Binder design against a Thoeris anti-defense 2-like domain-containing protein from Caudoviricetes

Target sequence: MKSSYSFEAALEHMKEGGKVSREGWNGKGLTAFITDLHIADHHTQMFVLQSASGYNQWVPSASDLLARDWQLHKIE

Starting binder sequence: PSPEELERKNREFMINMLGQAFTIVFKDYQKKGIKITKEEMIDLIRKAGKQLAKIPGLTKDPSDVDEVIDLLLKNPDVKDYVEKALQ

This is the structural model for those sequences.
Amino acid sequence: MKSSYSFEAALEHMKEGGKVSREGWNGKGLTAFITDLHIADHHTQMFVLQSASGYNQWVPSASDLLARDWQLHKIE
Amino acid sequence: PSPEELERKNREFMINMLGQAFTIVFKDYQKKGIKITKEEMIDLIRKAGKQLAKIPGLTKDPSDVDEVIDLLLKNPDVKDYVEKALQ
Repeated sequence: MKSSYSFEAALEHMKEGGKVSREGWNGKGLTAFITDLHIADHHTQMFVLQSASGYNQWVPSASDLLARDWQLHKIE
Repeated sequence: PSPEELERKNREFMINMLGQAFTIVFKDYQKKGIKITKEEMIDLIRKAGKQLAKIPGLTKDPSDVDEVIDLLLKNPDVKDYVEKALQ
């Protein structure tokens, strides 16, 4: 059973409605996901980072994009 | 984090997300020559805010969305954007 994933796998998981985290975030309660907003005929997807201090828009760093320590969280 | 700090952070998150999504729609409407009233614009933003409010723990009450919209429309940067979109 794989316990670490590439960003490509994490991205696909988020597109399916899942949440992801990095092992390197050291269990600080950080999770990333995609939220969908529908405004009129527009569909907008935005990355979100959740922490103990609330929600922030997330912009993945180069380190995040190249990381292979992604964890995929169960959907639902 | 204190409840006040968390509430403030989540409010800022909603303002930022709605402002960005709003910008995308308005630039498209301006490009296409689509006219929309301020009231119709506010209704679209409110509907999007209700979608965001489904994120667990982001809001305590549906009325929090209306407060966020009011703050969004009073923000100088966002207010300017709204006015330009209604041209």

All structures and binding outcomes here were predicted by computation, and none was measured.

The first variant changed the binder's P to L at position 56 and P to E at position 62. It was predicted to bind better than the starting design. L56, in helix 2, kept the proline's backbone hydrogen bond to target Y55 and added side-chain packing against target F33 and Y55. Loop position 62 made no lasting contact either way, so leucine's nonpolar fit against those rings was the likelier cause. This variant became the running best.

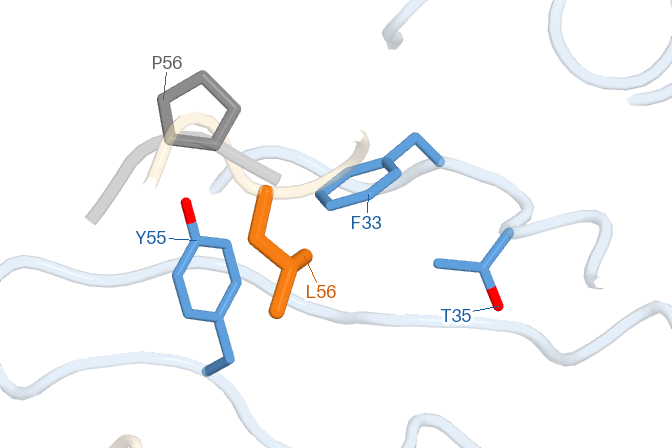
P to L at position 56 near target F33, T35 and Y55, with the old binder laid onto the new pose, the old side chain gray, the new one orange and target residues blue. The close-ups each come from a single predicted structure, whose polar contacts are dashed; the discussion ignores those that don't recur across predictions.

Next came M to V at position 17, A to L at position 48 and L to I at position 56. Together they lowered predicted affinity sharply. V17 still met target M46 and Q57, but L48 lay against target L37 instead of I39, and I56 lost both target F33 and the backbone bond to Y55. Isoleucine's branching near the backbone may have fitted poorly, though no replacement was isolated.

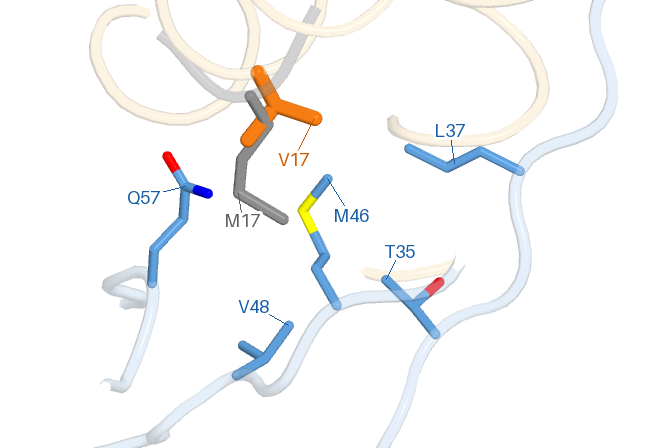
M to V at position 17, with target T35, L37, M46, V48 and Q57.

Replacing L with R at position 6 and N with L at position 10, both in helix 1, decreased modelled affinity. L6 had rested on target S53, whereas R6 only grazed A52. L10 made firmer contact with target Y55 than N10 had, but that evidently did not make up for what the pair cost.

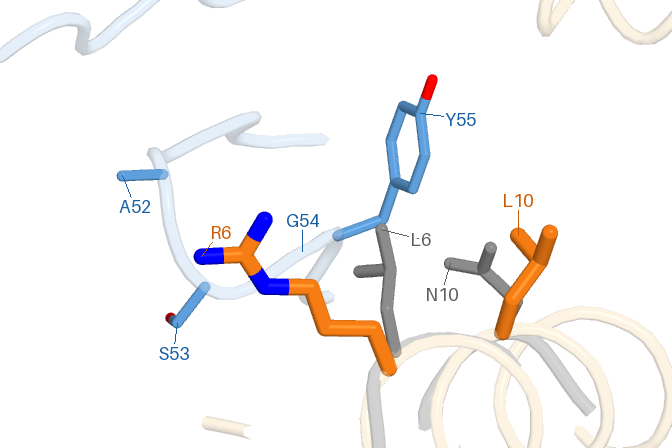
L to R at position 6 and N to L at position 10, with target A52, S53, G54 and Y55.

With L to I at position 18 and I to Q at position 24, affinity in silico was about on par with the running best. Position 18 lost a faint contact with target L37, and position 24 only brushed target T44 before and after. Such marginal contacts probably contributed little. The variant was not kept.

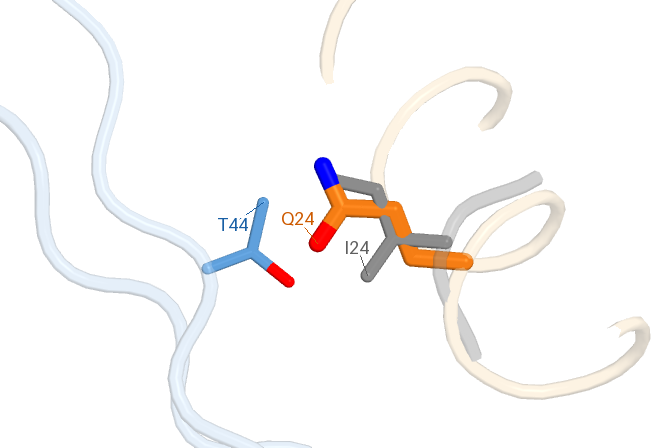
I to Q at position 24, with target T44.

The variant with Q to E at position 20, Y to R at position 29 and I to T at position 55 was a better predicted binder than the running best. E20 retained the hydrogen bond to target Q57. R29 gave up the tyrosine's contact with target H42, and T55 only skimmed target F33 and T35, where isoleucine had leaned on T35. Binder L44 regained target A40, but the contacts did not clearly explain the gain. All three replacements were carried forward.

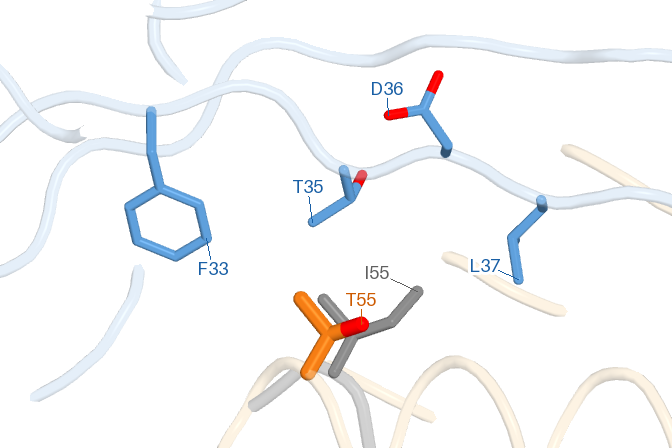
I to T at position 55, with target F33, T35, D36 and L37.

Changing N to Q at position 10, F to L at position 22 and L to Q at position 52 lowered predicted affinity greatly. The variant could not be placed reliably on the target. In the running best, N10 hydrogen-bonded to the backbone of target Y55, F22 covered target I39, and L52 sat against target T35 and L37. A longer amide, a lost ring or a polar group beside L37 could each have been responsible.

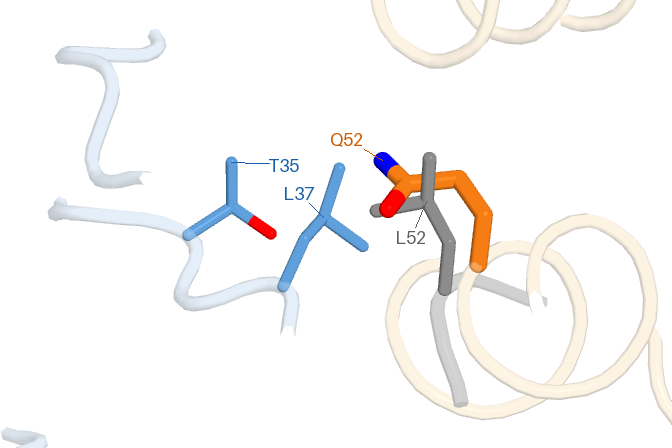
L to Q at position 52, with target T35 and L37.

The combination of N to Y at position 10, D to K at position 28 and L to F at position 56 decreased the binder's computed affinity. All three stayed in contact, and F56 even reached target V48. However, the hydrogen bonds from position 10 to the target Y55 backbone, from position 28 to target H42 and from the position 56 backbone to Y55 disappeared. Extra bulk apparently did not compensate for them.

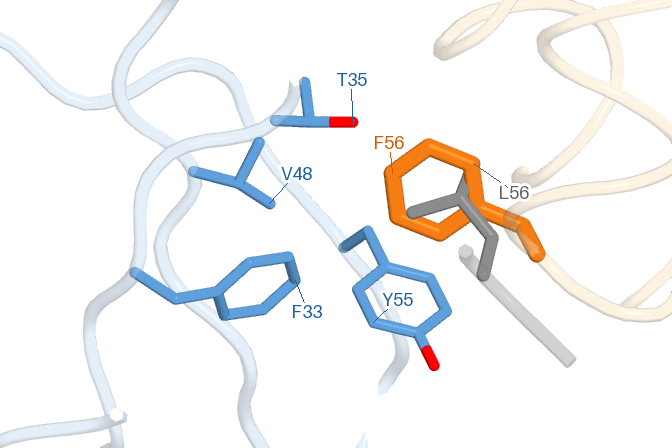
L to F at position 56, with target F33, T35, V48 and Y55.

For L to M at position 18, L to A at position 52 and L to F at position 56, modelled affinity roughly matched the running best. M18 stayed at the fringe of target L37, while A52 left target T35 and nearly left L37. F56 spread over target F33, T35, V48 and Y55 without the backbone bond, perhaps making up for the smaller residue at 52. The running best stood.

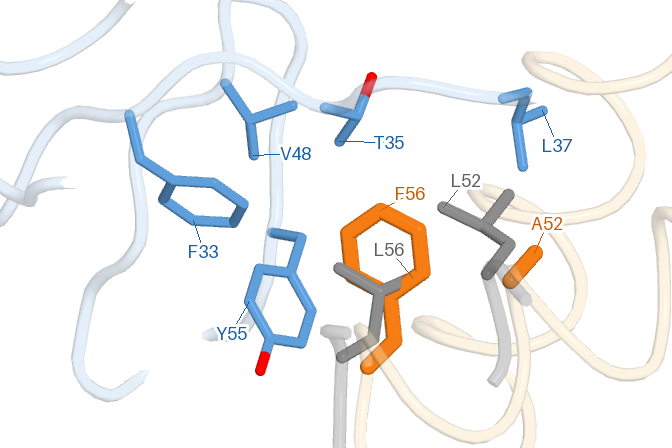
L to F at position 56 and L to A at position 52, with target F33, T35, L37, V48 and Y55.

The variant carrying P to M at position 1, N to Q at position 10 and L to F at position 18 was expected to bind far worse than the running best. Its position on the target was uncertain. P1 and L18 had been peripheral, and both variants with Q10 had now lost a dependable pose. Glutamine's extra methylene may have misplaced the amide that bonded to the target Y55 backbone.

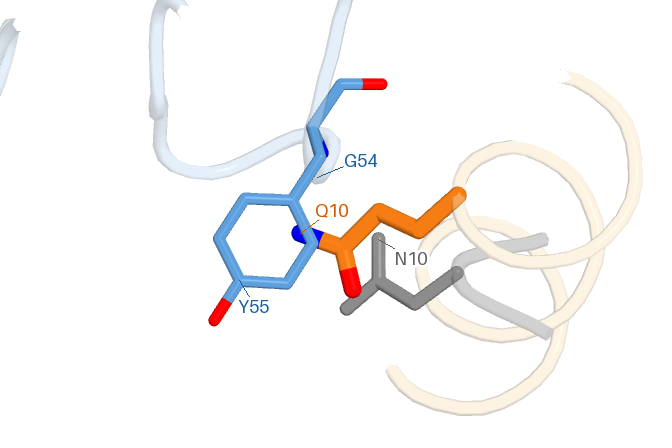
N to Q at position 10, with target G54 and Y55 and the variant laid onto the earlier design's pose.

Replacing K with N at position 9, F with L at position 13 and V with I at position 25 cut predicted affinity steeply. N9 lost the lysine's hydrogen bond to the target S53 backbone. L13 kept target Y55, N56 and Q57 but no longer reached V48, while I25 kept valine's partners, target I39 and H42. The shorter side chains at 9 and 13 were the more plausible causes.

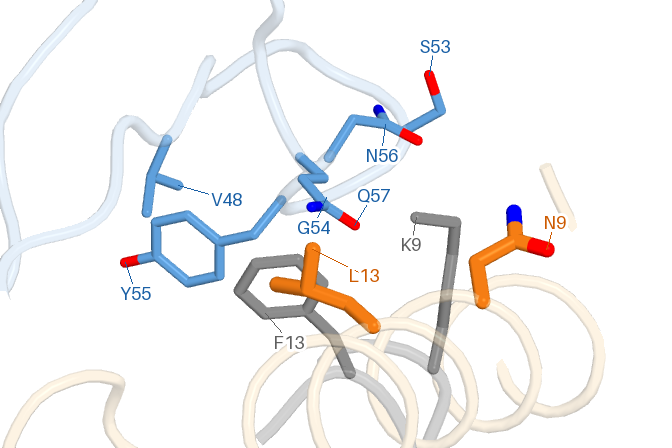
F to L at position 13 and K to N at position 9, with target V48, S53, G54, Y55, N56 and Q57.

Changing E to M at position 20, R to M at position 46 and L to A at position 52 increased the binder's modelled affinity. M20 traded the hydrogen bond to target Q57 for nonpolar contact with target M46, which binder F13 now also reached. Binder position 46 remained away from the target, and A52 only brushed target L37. Closer packing around the target methionine probably helped, although this was not isolated. The variant became the running best.

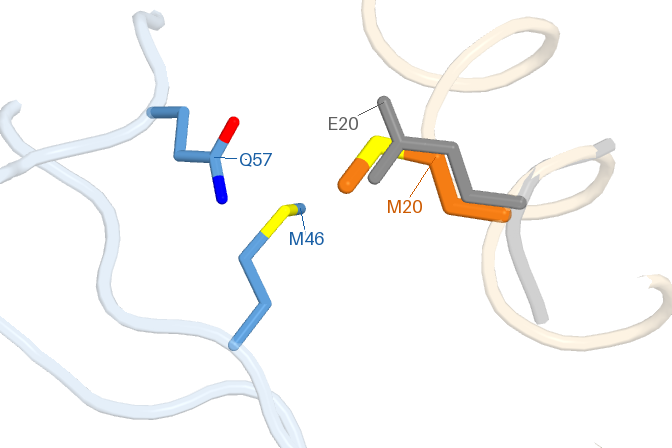
E to M at position 20, with target M46 and Q57.

With M to Q at position 17, I to E at position 24 and A to V at position 85, affinity in silico fell far below the running best. Q17 gained a hydrogen bond to target T35 but put a polar amide against nonpolar target L37 and M46, a likely penalty. E24 left target T44, and position 85 made no lasting contact. Binder L56 also lost its hold on target F33 and Y55.

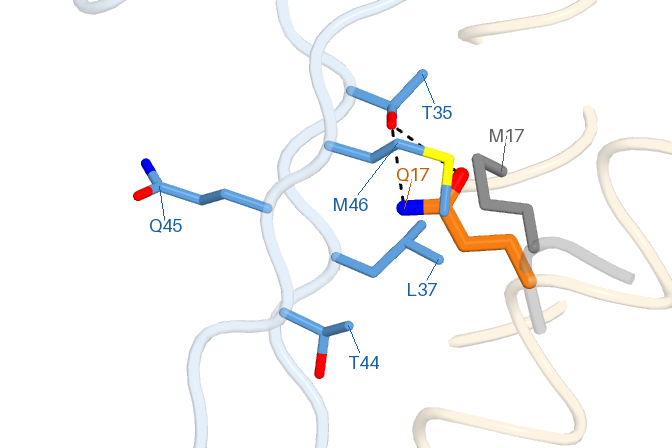
M to Q at position 17, with target T35, L37, T44, Q45 and M46.

The variant with L to P at position 56 and E to P at position 62 was a much worse predicted binder than the running best. Restoring the starting prolines preserved the backbone bond to target Y55 but removed the packing against target F33 and Y55. Position 62 again had no steady partner. This supported the inference that leucine's side chain mattered, though the two positions had again changed together.

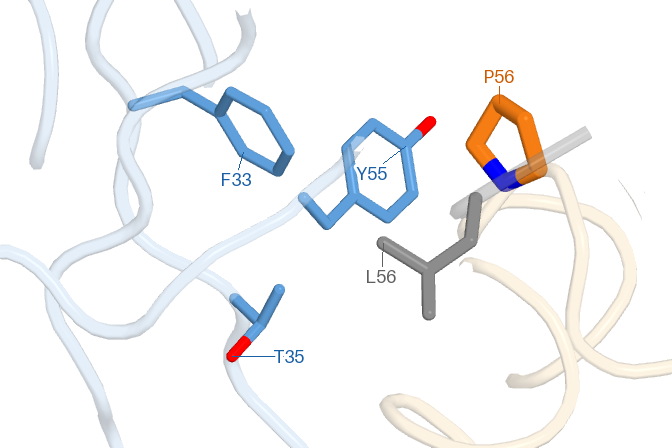
L to P at position 56, with target F33, T35 and Y55.

Replacing F with Y at position 22 and I with L at position 24 lowered computed affinity. Y22 still lay against target I39, while L24 left target T44 and only grazed H42. The added hydroxyl may have been unwelcome beside a nonpolar residue. The lost T44 contact, firmer by now than when Q24 was tolerated, could also have mattered.

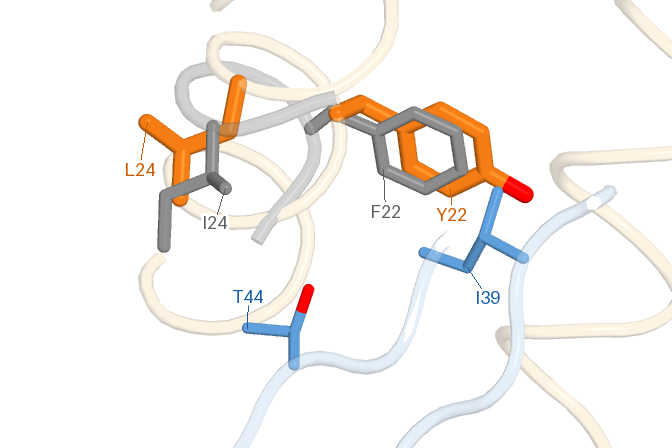
F to Y at position 22 and I to L at position 24, with target I39 and T44.

The combination of L to Y at position 6, A to L at position 48 and Q to A at position 51 greatly decreased predicted affinity. No trustworthy complex emerged. L6 had contacted target S53, A48 had fitted against target I39, and Q51 had hydrogen-bonded to the target H38 backbone, which an alanine side chain cannot do. Both variants with L48 had fared very poorly, suggesting limited room there.

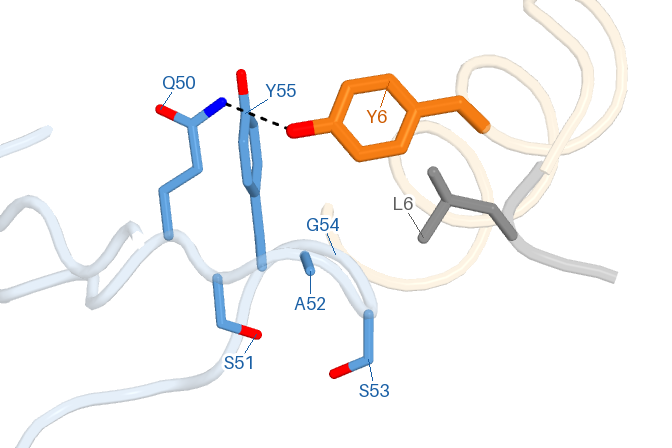
L to Y at position 6, with target Q50, S51, A52, S53, G54 and Y55.

For N to R at position 10, A to G at position 21 and L to F at position 44, modelled affinity declined sharply. R10 touched target Y55 without the backbone bond. G21 lost alanine's contact with target T44, and glycine may also have destabilized helix 1. F44 added target I39 to its contact with A40, but binder A48 lost I39, so the ring may simply have displaced a neighbor.

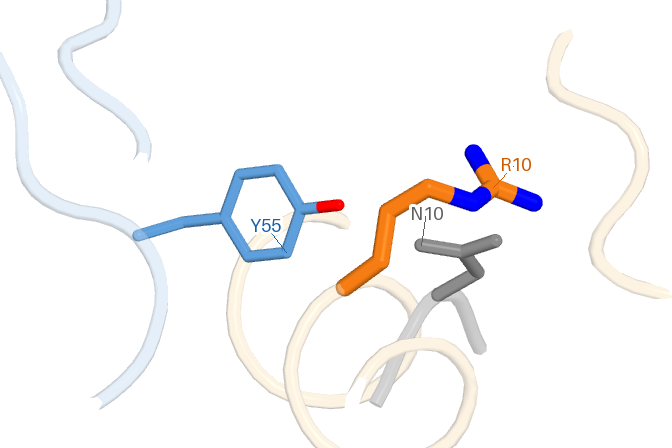
N to R at position 10, with target Y55 and the old binder laid onto the new pose.

The variant with N to M at position 10, R to Y at position 29 and Q to T at position 51 was predicted to bind far worse than the running best. Its placement was too uncertain to assign contacts. Y29 had been compatible with earlier poses, so suspicion fell on removing the two amides that bonded to the backbone of target Y55 and H38.

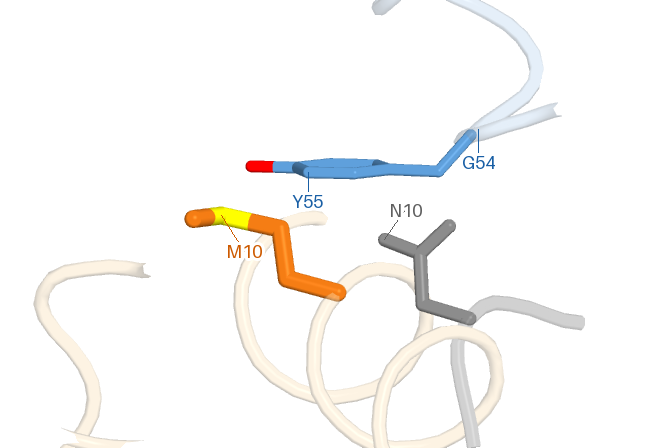
N to M at position 10, with target G54 and Y55.

Changing F to M at position 22, V to W at position 25 and L to V at position 44 lowered expected affinity. M22 kept target I39. W25 retained target I39 and H42, reached A40 and hydrogen-bonded to D41. However, V44 had only a faint hold on target I39 and A40, and binder A48 lost I39. Weaker packing from helix 2 may have outweighed the tryptophan's gains.

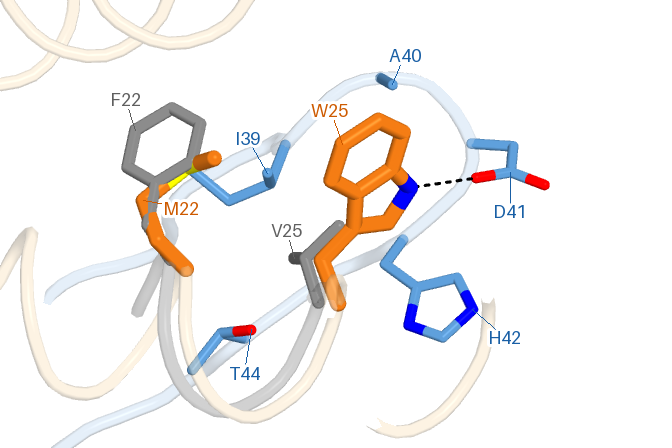
V to W at position 25 and F to M at position 22, with target I39, A40, D41, H42 and T44.

Replacing P with E at position 1 and V with A at position 25 strongly decreased the binder's predicted affinity. Position 1 remained marginal near target S53, and A25 still met target I39 and H42. The contacts did not explain so large a drop, although alanine would cover less of those residues than valine.

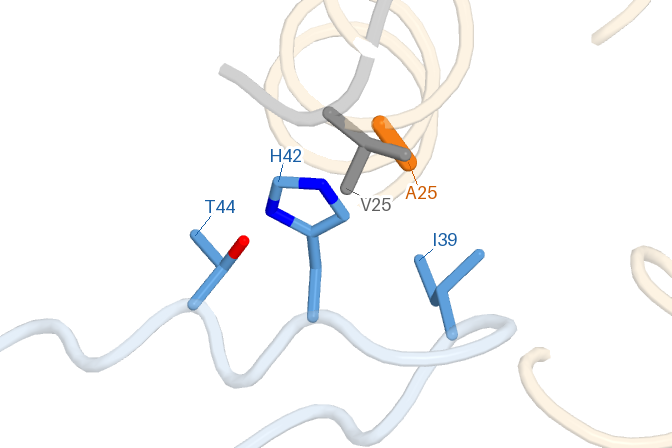
V to A at position 25, with target I39, H42 and T44.

The best design overall was the variant that introduced M20, M46 and A52 into the binder, while inheriting R29, T55, L56 and E62. It had a confidently modelled interface and was predicted to bind far better than the start.

Final binder sequence: PSPEELERKNREFMINMLGMAFTIVFKDRQKKGIKITKEEMIDLIMKAGKQAAKTLGLTKDESDVDEVIDLLLKNPDVKDYVEKALQ

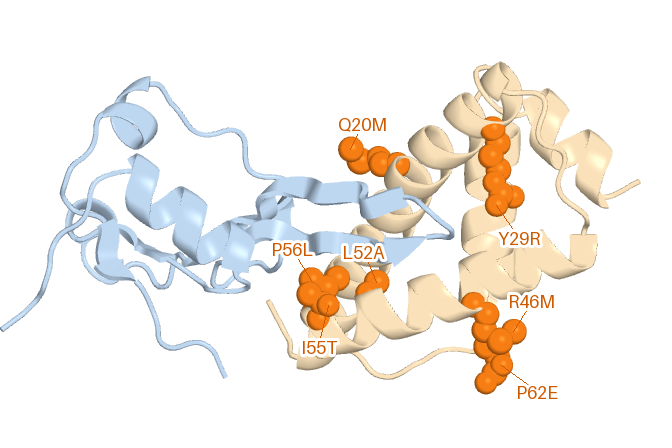
The whole final complex, with the target pale blue, the binder pale orange and side chains that differ from the start as orange spheres.

The predictions favored nonpolar coverage of the target's strands, though grouped replacements left individual preferences tentative. Binder L56 suited target F33 and Y55, combining packing with a backbone hydrogen bond, and aromatic F13 spanned target M46, V48, Y55 and N56. Flexible methionines at 17 and 20 covered target M46, with M17 also reaching T35 and L37. Around target I39, the favored binder residues were F22, medium-sized V25 and small A48. Binder A21 and I24 met target T44, while L44 and L6 lay against target A40 and S53, respectively.

The favored polar contacts ran from binder N10 to the target Y55 backbone, Q51 to the H38 backbone and D28 to H42. Every variant that replaced one of these three had lower predicted affinity. The predictions also argued against polar residues at binder position 17, bulk at 48, proline or isoleucine at 56 and shrinking 13, 21 or 25. Position 52 tolerated alanine, and added contacts alone did not reliably bring a predicted gain.